# Reading an antibody interface with a DUF3194 domain-containing protein

The binder covers a largely helical surface of a DUF3194 domain-containing protein, where acidic side chains and arginines lie among phenylalanines and small polar residues. It is an antibody Fv, with a heavy and a light chain. All structures and outcomes here are model predictions, untested by experiment.

Target: MPTDETVVETAAEAAQEFVFSRLRRSDVDDLDVTVTFEDGVLTVDVYVLAPDVDEDVETIADDAALTAQSAVDDLFSE

Starting binder: VH: EVQLVESGGGLVQPGRSLRLSCAASGFTSDYYRSHWVRQAPGKGLEWVSGISQSEAVIGYADSVKGRFTISRDNAKNSLYLQMNSLRAEDTALYYCAKRYFSFLEDEPGVEVWGQGTMVTVSS VL: DIQMTQSPSSVSASVGDRVTITCRATQGIIVLLAWYQQKPGKAPKLLIYAGDRLQSGVPSRFSGSGSGTDFTLTISSLQPEDFATYYCQQQFSSPFTFGGGTKVEIK

Backbone model:
Amino acid sequence: MPTDETVVETAAEAAQEFVFSRLRRSDVDDLDVTVTFEDGVLTVDVYVLAPDVDEDVETIADDAALTAQSAVDDLFSE
Amino acid sequence: EVQLVESGGGLVQPGRSLRLSCAASGFTSDYYRSHWVRQAPGKGLEWVSGISQSEAVIGYADSVKGRFTISRDNAKNSLYLQMNSLRAEDTALYYCAKRYFSFLEDEPGVEVWGQGTMVTVSS
Amino acid sequence: DIQMTQSPSSVSASVGDRVTITCRATQGIIVLLAWYQQKPGKAPKLLIYAGDRLQSGVPSRFSGSGSGTDFTLTISSLQPEDFATYYCQQQFSSPFTFGGGTKVEIK
């Protein structure tokens, strides 16, 4: 059984990896991944500040959150 | 510069065990995901197992679940695949691969593959 | 498990041709698809990750597109060194399955 700490770490790791798969580190002014896991409910919010890129940063942030959700789902798939 | 070298392959009888190793050299502390991928002679690629940076997320292909165990030793910069109850269909060239991210690099992710180690399971 | 259907299984083409390879997932994977090139006797080489991101050192004639379930690798002008087998892999949900591969061979 994964601990709450493991769930939060897994989600944060996956979200960060996704953002930097889409954006160069030097183009990202701020990245904030907020993860809560309370009463079996996972909440992932991703904030990305990258004012100089042409990419749709809001979509990248949303996809990072979905990626984090999938990584946590993999923890529980048995 | 990161290099990966697999070892531990060989010819074994069905039902026996082997342990594959993947030794990393260079800057290995920044990798995020490590994988074993195999390729049977003349066939396509099959993902076998993976382990995340945190080691919290471990996955196996259905064909190997319960028989294979992935692990790593950070002190030795090594990835392992323990293969038990080997079957003829496990015969393949086994690659290790690492996708890593370095805060010193301005490019997203770098992926490195070894050259593979051959496992032959035959009577 | 997510299955990846890759087509065509092979294509015969000439140097200079535009080659398109498709990959379809059985469920949505957002953009978490990678494309690999493999030549005989060699380890696979990552070309494209995250759907459309070109790996460092890969020529710009390679491009990826798609999201959700349908993805495409395009080689805009085929070169002699591009005759190889190409694989897609979804990287969204474990197990991280590969497509069956597409062999690009000289006509």

Numbering is sequential along each chain rather than by an antibody scheme. Binder residues are marked heavy or light, and unmarked residues belong to the target. Each variant is compared with the template, the best design up to that point.

## Heavy Ser54Thr + light Leu32Ala

Heavy Ser54 in CDR-H2 grazes Glu13, while light Leu32 in CDR-L1 rests against Phe18 and Thr67. What follows from enlarging one and trimming the other?

Prediction: The modelled interaction gets weaker. Heavy Thr54 hydrogen-bonds to Glu13, but light Ala32 has no lasting contact. The lost hydrophobic packing probably outweighs the polar gain.

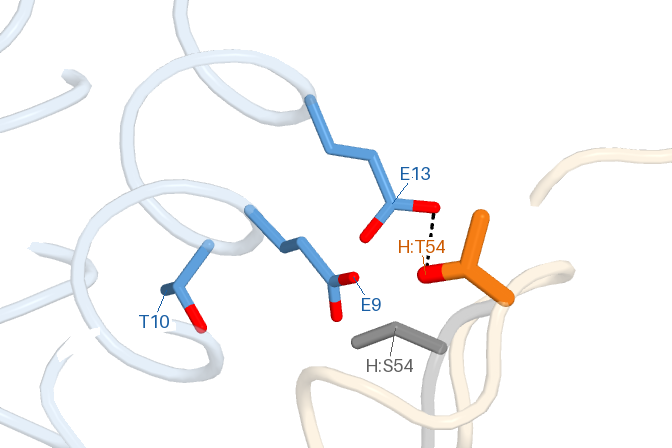
Heavy Ser54Thr near Glu9, Thr10 and Glu13, with the old side chain gray, the new one orange and target residues blue. Throughout, dashed lines are the polar contacts of just the one model drawn; the text follows the consensus of the predictions, so the two can differ.

## Heavy Ser54Thr + light Leu32Gly + light Ser93Arg

The same two positions change, along with light Ser93 in CDR-L3, which hydrogen-bonds to Asp74. How does this combination fare?

Prediction: Predicted binding is greatly reduced, and no reliable pose emerges. Arginine could in principle pair with Asp74, but glycine removes the side chain covering Phe18, a plausible cost.

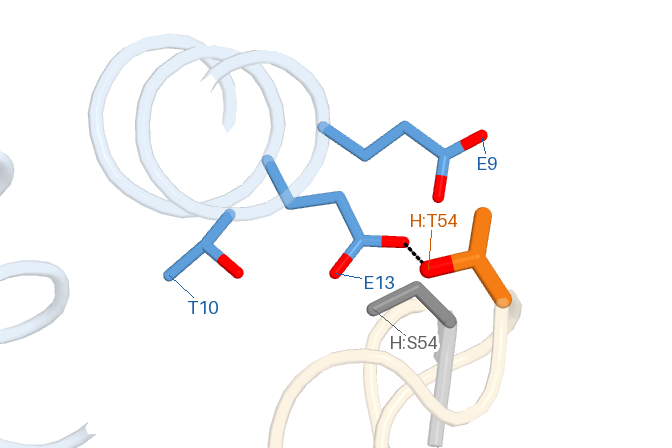
Heavy Ser54Thr beside Glu9, Thr10 and Glu13.

## Heavy Phe101Trp + light Ser93Asp + light Ser94Ala

Heavy Phe101 in CDR-H3 brushes Arg25. Light Ser93 and the backbone of light Ser94 hydrogen-bond to Asp74. What do a larger ring and an added acid do?

Prediction: Predicted affinity is much lower. Heavy Trp101 packs against Glu17, Phe20 and Ser21, and light Ala94 keeps the backbone bond. Light Asp93 bonds to Ser70 but sits near Asp74, so repulsion may contribute, as may contacts lost elsewhere in the heavy chain.

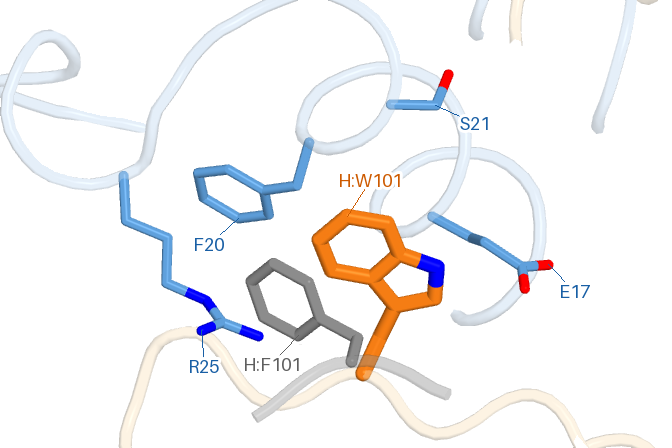
Heavy Phe101Trp with Glu17, Phe20, Ser21 and Arg25.

## Heavy Tyr32Trp + heavy Ser54Arg + light Phe92Tyr

Heavy Tyr32 has no persistent contact, and heavy Ser54 just reaches Glu13. Light Phe92 lies against Ser70 and bonds to it through its backbone. What happens when all three grow?

Prediction: The variant is predicted to bind far more weakly. Its placement is too uncertain to show which replacement is responsible.

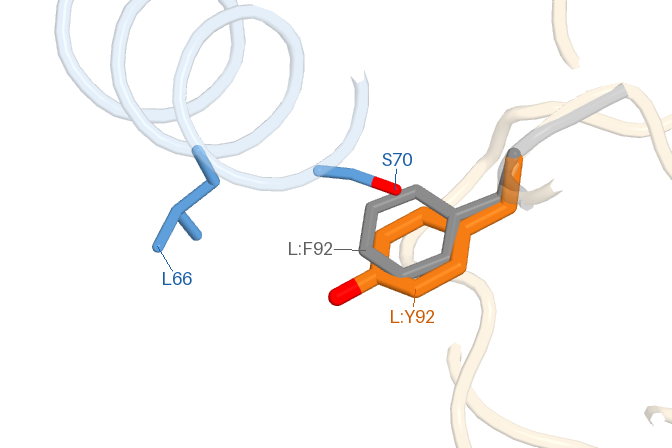
Light Phe92Tyr near Leu66 and Ser70, with the variant laid onto the template's pose.

## Light Val31Glu + light Leu32Ser + light Phe92Thr

Light Val31 packs on Phe18 and Arg22, light Leu32 on Phe18 and Thr67, and light Phe92 on Ser70. How do polar side chains serve here?

Prediction: The modelled interaction gets much weaker, with no dependable pose. Stripping hydrophobic cover from around Phe18 is a likely cause.

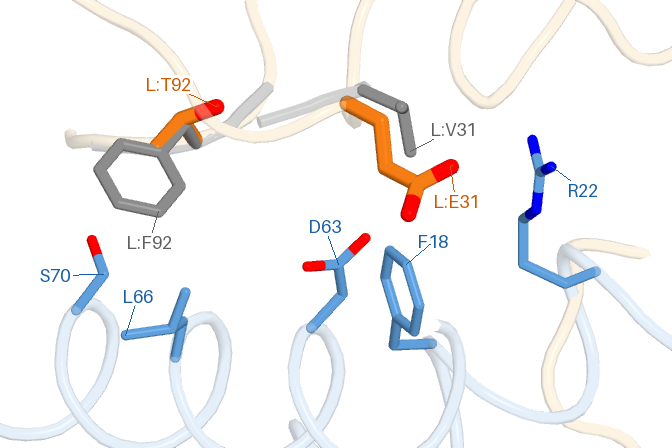
Light Val31Glu and light Phe92Thr with Phe18, Arg22, Asp63, Leu66 and Ser70, the variant laid onto the template's pose.

## Heavy Ala56Thr + heavy Asp106Tyr + light Val31Gln

Heavy Ala56 skims Thr6, Thr10 and Leu75. Heavy Asp106 forms a salt bridge with Arg24 and hydrogen-bonds to Ser26, while light Val31 touches Phe18 and Arg22. What is the combined effect?

Prediction: Predicted binding is sharply reduced, and the model cannot place the binder with confidence. Losing the salt bridge or the compact nonpolar contact with Phe18 could each matter.

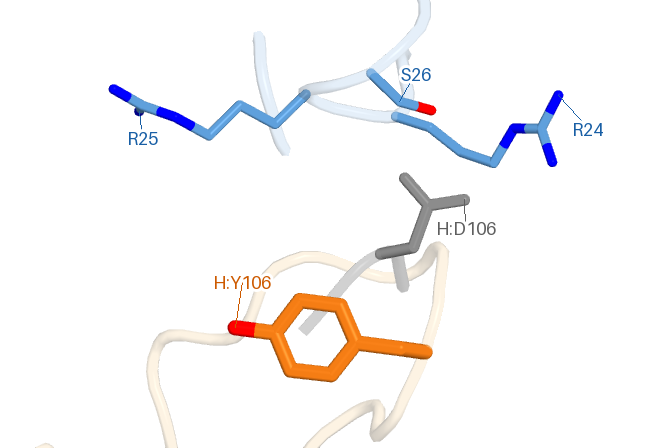
Heavy Asp106Tyr beside Arg24, Arg25 and Ser26.

## Heavy Ala56Val + heavy Phe103Leu

Heavy Ala56 is in faint contact with Thr6, Thr10 and Leu75, as heavy Phe103 is with Arg25. What comes of these nonpolar exchanges?

Prediction: Predicted binding is improved, and this variant becomes the template. Heavy Val56 packs against Leu75, while heavy Leu103 has no stable contact. The hydrophobic pairing may explain the gain despite some packing lost elsewhere, though neither replacement is tried alone.

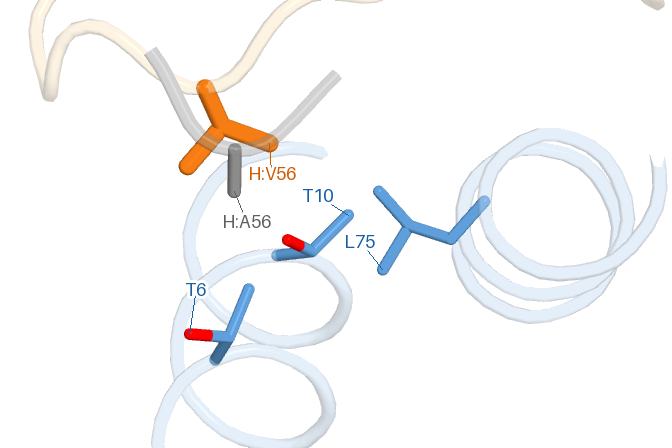
Heavy Ala56Val with Thr6, Thr10 and Leu75.

## Heavy Phe101Leu + light Phe92Leu

Heavy Phe101 brushes Arg25, and light Phe92 sits against Ser70. How does leucine compare with these rings?

Prediction: Predicted affinity is lower. Both leucines keep the same partners, including the backbone bond to Ser70, so the contacts offer little explanation. The broader rings may fill the space better.

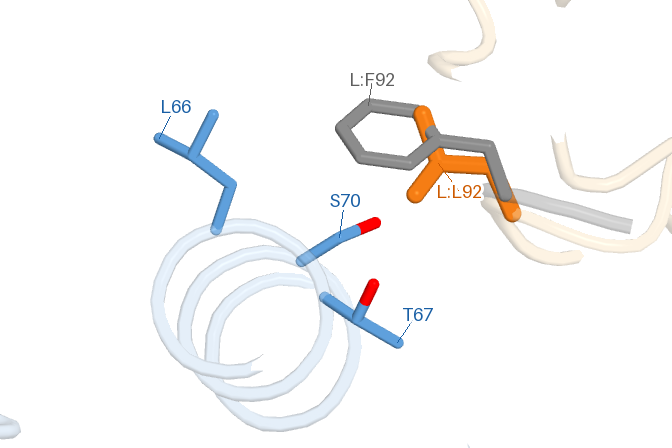
Light Phe92Leu with Leu66, Thr67 and Ser70.

## Heavy Ile58Leu + heavy Leu104Asp

Heavy Ile58 in CDR-H2 scarcely reaches Asp74, and heavy Leu104 in CDR-H3 has no regular partner. Do replacements at such positions matter?

Prediction: The modelled interaction gets stronger, and both are carried into the template. The contacts are essentially the same and do not account for the gain.

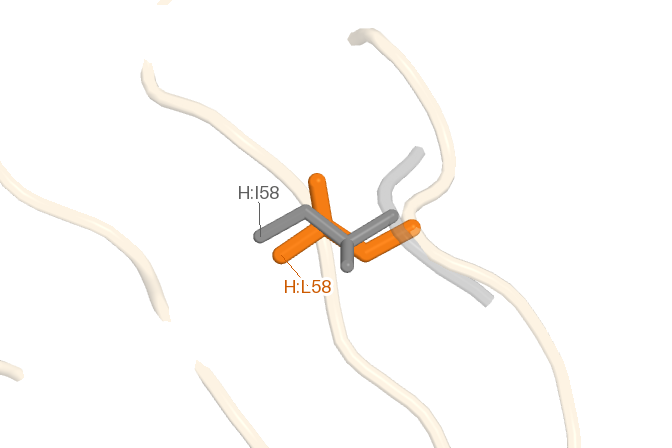
Heavy Ile58Leu, with no target residue close enough to draw.

## Heavy Gln53Ser + heavy Glu55Gly

Neither CDR-H2 residue holds a contact with the target. What does shortening both do?

Prediction: Predicted binding is about unchanged, and the template stays. Heavy Ser53 gains a hydrogen bond to Glu13, while heavy Gly55 touches nothing consistently. The new bond may merely replace one to water.

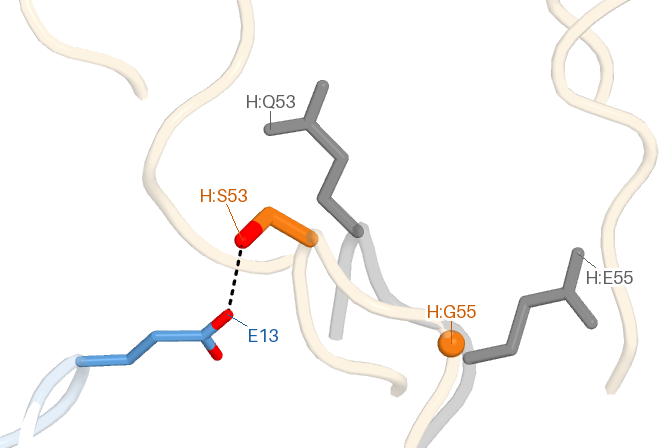
Heavy Gln53Ser and heavy Glu55Gly near Glu13.

## Heavy Leu58Ile + light Phe92Ile

Heavy Leu58, which grazes Asp74, returns to its starting identity, and light Phe92 lies against Ser70. How does isoleucine suit these sites?

Prediction: Predicted affinity is far lower. Heavy Ile58 loses its faint contact, and light Ile92 keeps the Ser70 contacts. Light Ile30, however, leaves Phe18 and meets Leu66, suggesting that the ring at light 92 may help organize neighbouring packing.

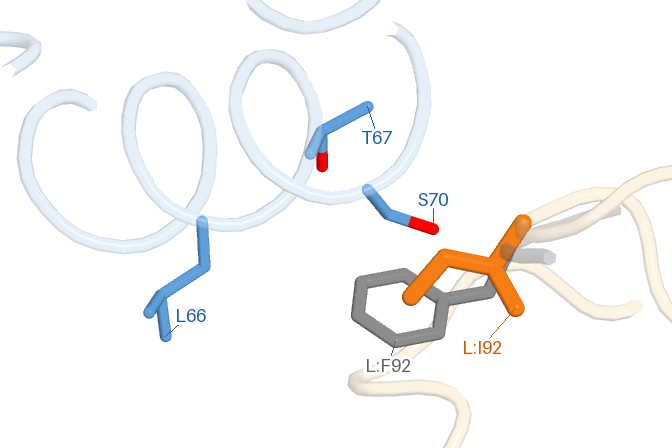
Light Phe92Ile with Leu66, Thr67 and Ser70.

## Light Ala50Asp + light Arg53Phe + light Ser94Asn

In CDR-L2, light Ala50 and light Arg53 hydrogen-bond with Arg22, and light Arg53 also forms a salt bridge with Glu55. Light Ser94 contacts Asp74. What follows when the loop's charges change?

Prediction: This variant is predicted to bind much more weakly. Light Asp50 adds a bond to Ser21, and light Asn94 adds one to Asp74. Light Phe53 still packs on Arg22 but loses the hydrogen bond and salt bridge. Those losses, with light Ile30 leaving Phe18, probably dominate.

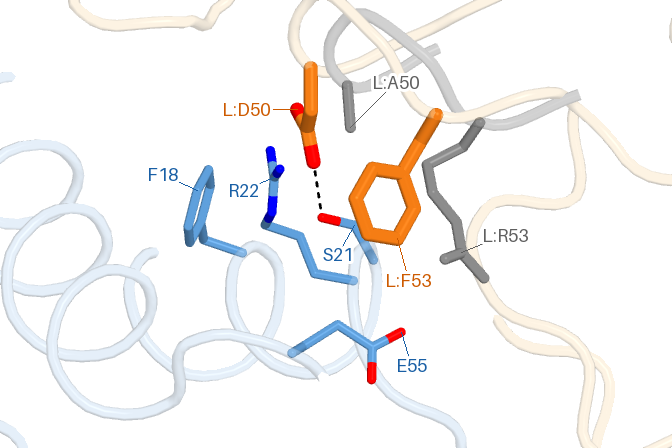
Light Ala50Asp and light Arg53Phe with Phe18, Ser21, Arg22 and Glu55.

## Heavy Ser29Phe + heavy Arg99Ser + light Ile29Val

These residues lie in CDR-H1, CDR-H3 and CDR-L1, and none has a sustained target contact. What does replacing them do?

Prediction: The variant is predicted to bind more tightly and becomes the template. The new residues also stay off the target, so the effect is probably indirect, perhaps through loop shape. Heavy Lys65 in the framework gains Glu78, and heavy Leu103 packs on Glu13. Meanwhile heavy Ser54 loses a bond to Glu13, and heavy Asp106 gives up contacts with Arg24 and Ser26.

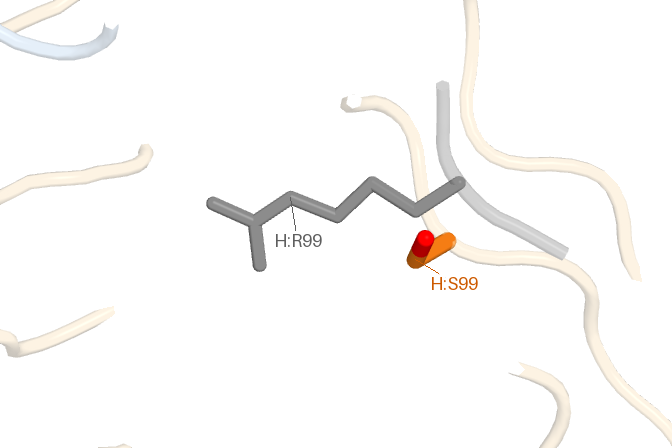
Heavy Arg99Ser, with no target residue near enough to show.

## Heavy Leu103Pro + light Leu32Gly + light Asp52Ser

Heavy Leu103 now packs on Glu13 and Gln16, and its backbone bonds to Arg25. Light Leu32 covers Phe18 and Thr67, and light Asp52 pairs with Arg22. How do smaller residues fare?

Prediction: The modelled interaction gets far weaker. Heavy Pro103 only skims Arg25, light Gly32 loses contact, and light Ser52 cannot form the salt bridge. Any of these could contribute, and proline may also distort CDR-H3.

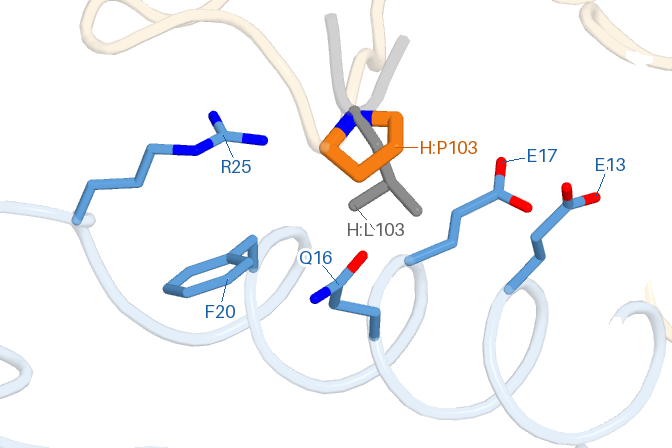
Heavy Leu103Pro with Glu13, Gln16, Glu17, Phe20 and Arg25.

## Heavy Arg33Lys + light Ser94Lys

Heavy Arg33 in CDR-H1 forms a salt bridge with Glu17. Light Ser94 packs on Asp74 and bonds to it through its backbone. What does lysine bring to each site?

Prediction: Predicted affinity stays about level, so the template is kept. Heavy Lys33 pairs with Glu13 and Glu17, while light Lys94 retains the backbone bond and reaches Ser77. The cost of ordering flexible side chains may offset the extra contacts.

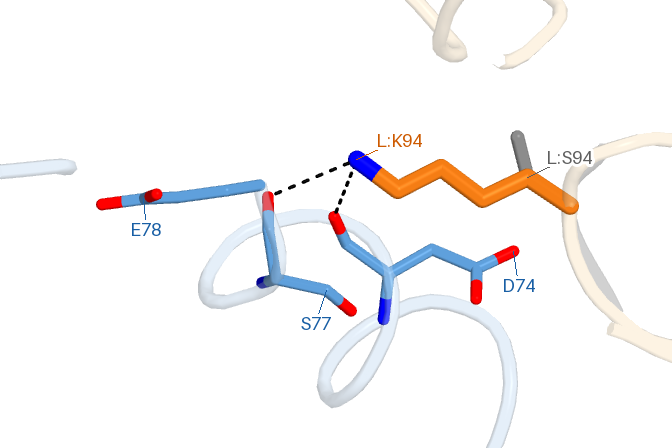
Light Ser94Lys with Asp74, Ser77 and Glu78.

## Light Leu32Val + light Asp52Phe

Light Leu32 spans Phe18 and Thr67, and light Asp52 makes a salt bridge with Arg22. What happens with a shorter side chain at the first and a ring at the second?

Prediction: Predicted binding is greatly reduced. Light Val32 keeps Phe18 but misses Thr67. Light Phe52 packs on Arg22 without balancing its charge, and light Arg53 loses its salt bridge to Glu55. Packing seems a poor substitute for this charge network.

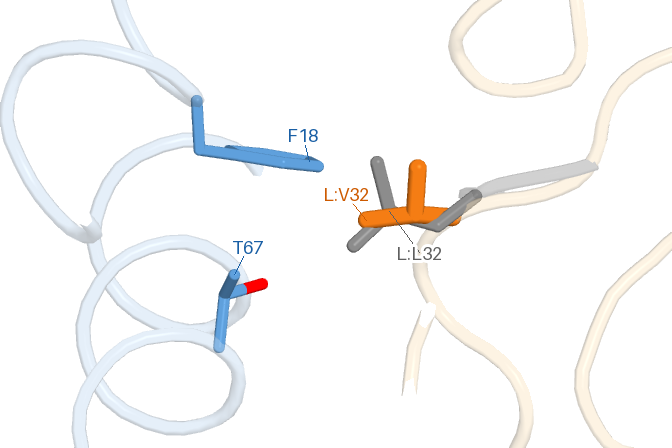
Light Leu32Val with Phe18 and Thr67.

## Heavy Asp106His + light Arg53Asn

The backbone of heavy Asp106 bonds to Arg25, and light Arg53 links Arg22 and Glu55. How do largely neutral residues compare?

Prediction: Predicted affinity is much lower, and the pose shifts. Heavy His106 only brushes Arg25, light Asn53 just reaches Ser21, and heavy Lys65 loses Glu78. The original residues probably help hold the binder's orientation.

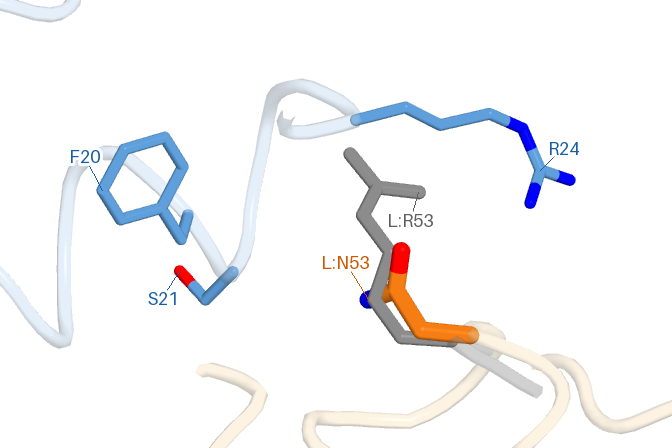
Light Arg53Asn near Phe20, Ser21 and Arg24, with the template laid onto the new pose.

## The resulting design

The best design carries heavy Ser29Phe + Ala56Val + Ile58Leu + Arg99Ser + Phe103Leu + Leu104Asp and light Ile29Val. It is predicted to bind far more tightly than the start, with a confidently modelled interface.

Final binder: VH: EVQLVESGGGLVQPGRSLRLSCAASGFTFDYYRSHWVRQAPGKGLEWVSGISQSEVVLGYADSVKGRFTISRDNAKNSLYLQMNSLRAEDTALYYCAKSYFSLDEDEPGVEVWGQGTMVTVSS VL: DIQMTQSPSSVSASVGDRVTITCRATQGVIVLLAWYQQKPGKAPKLLIYAGDRLQSGVPSRFSGSGSGTDFTLTISSLQPEDFATYYCQQQFSSPFTFGGGTKVEIK

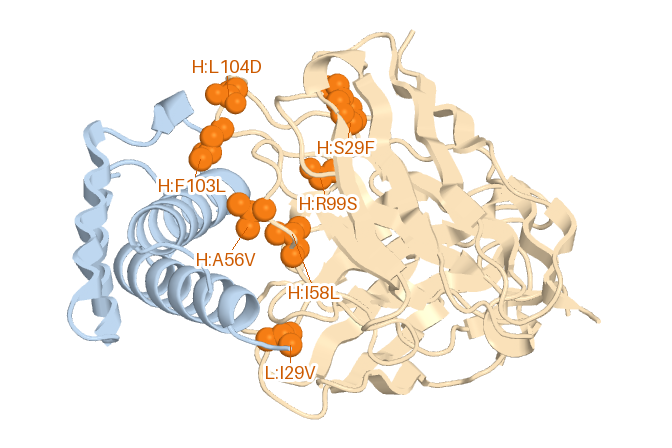
The final complex, with the target pale blue, the binder pale orange and side chains that differ from the start as orange spheres.

## What the predictions favor

The predictions favor hydrophobic cover for Phe18 from light Ile30, Val31 and Leu32, with leucine long enough to reach Thr67 too. They favor an acid at light 52 facing Arg22, arginine at light 53 reaching Glu55, and phenylalanine at light 92 against Ser70. Light 94 bonds to Asp74 through its backbone and appears more tolerant.

On the heavy chain, a positive residue at 33 pairs with Glu17. Heavy Phe101 packs on Glu17 and Phe20, heavy Leu103 packs on Glu13 and Gln16, and the CDR-H3 backbone bonds to Arg25. The favored designs also keep heavy Asp106 and combine heavy Val56 with changes away from direct contact.

The predictions argue against shrinking light Leu32, making the Phe18 patch polar, removing the CDR-L2 charges, placing an acid beside Asp74 or putting proline at heavy 103. Extra hydrogen bonds do not reliably raise predicted affinity. Because every variant combines replacements, each of these preferences remains an inference.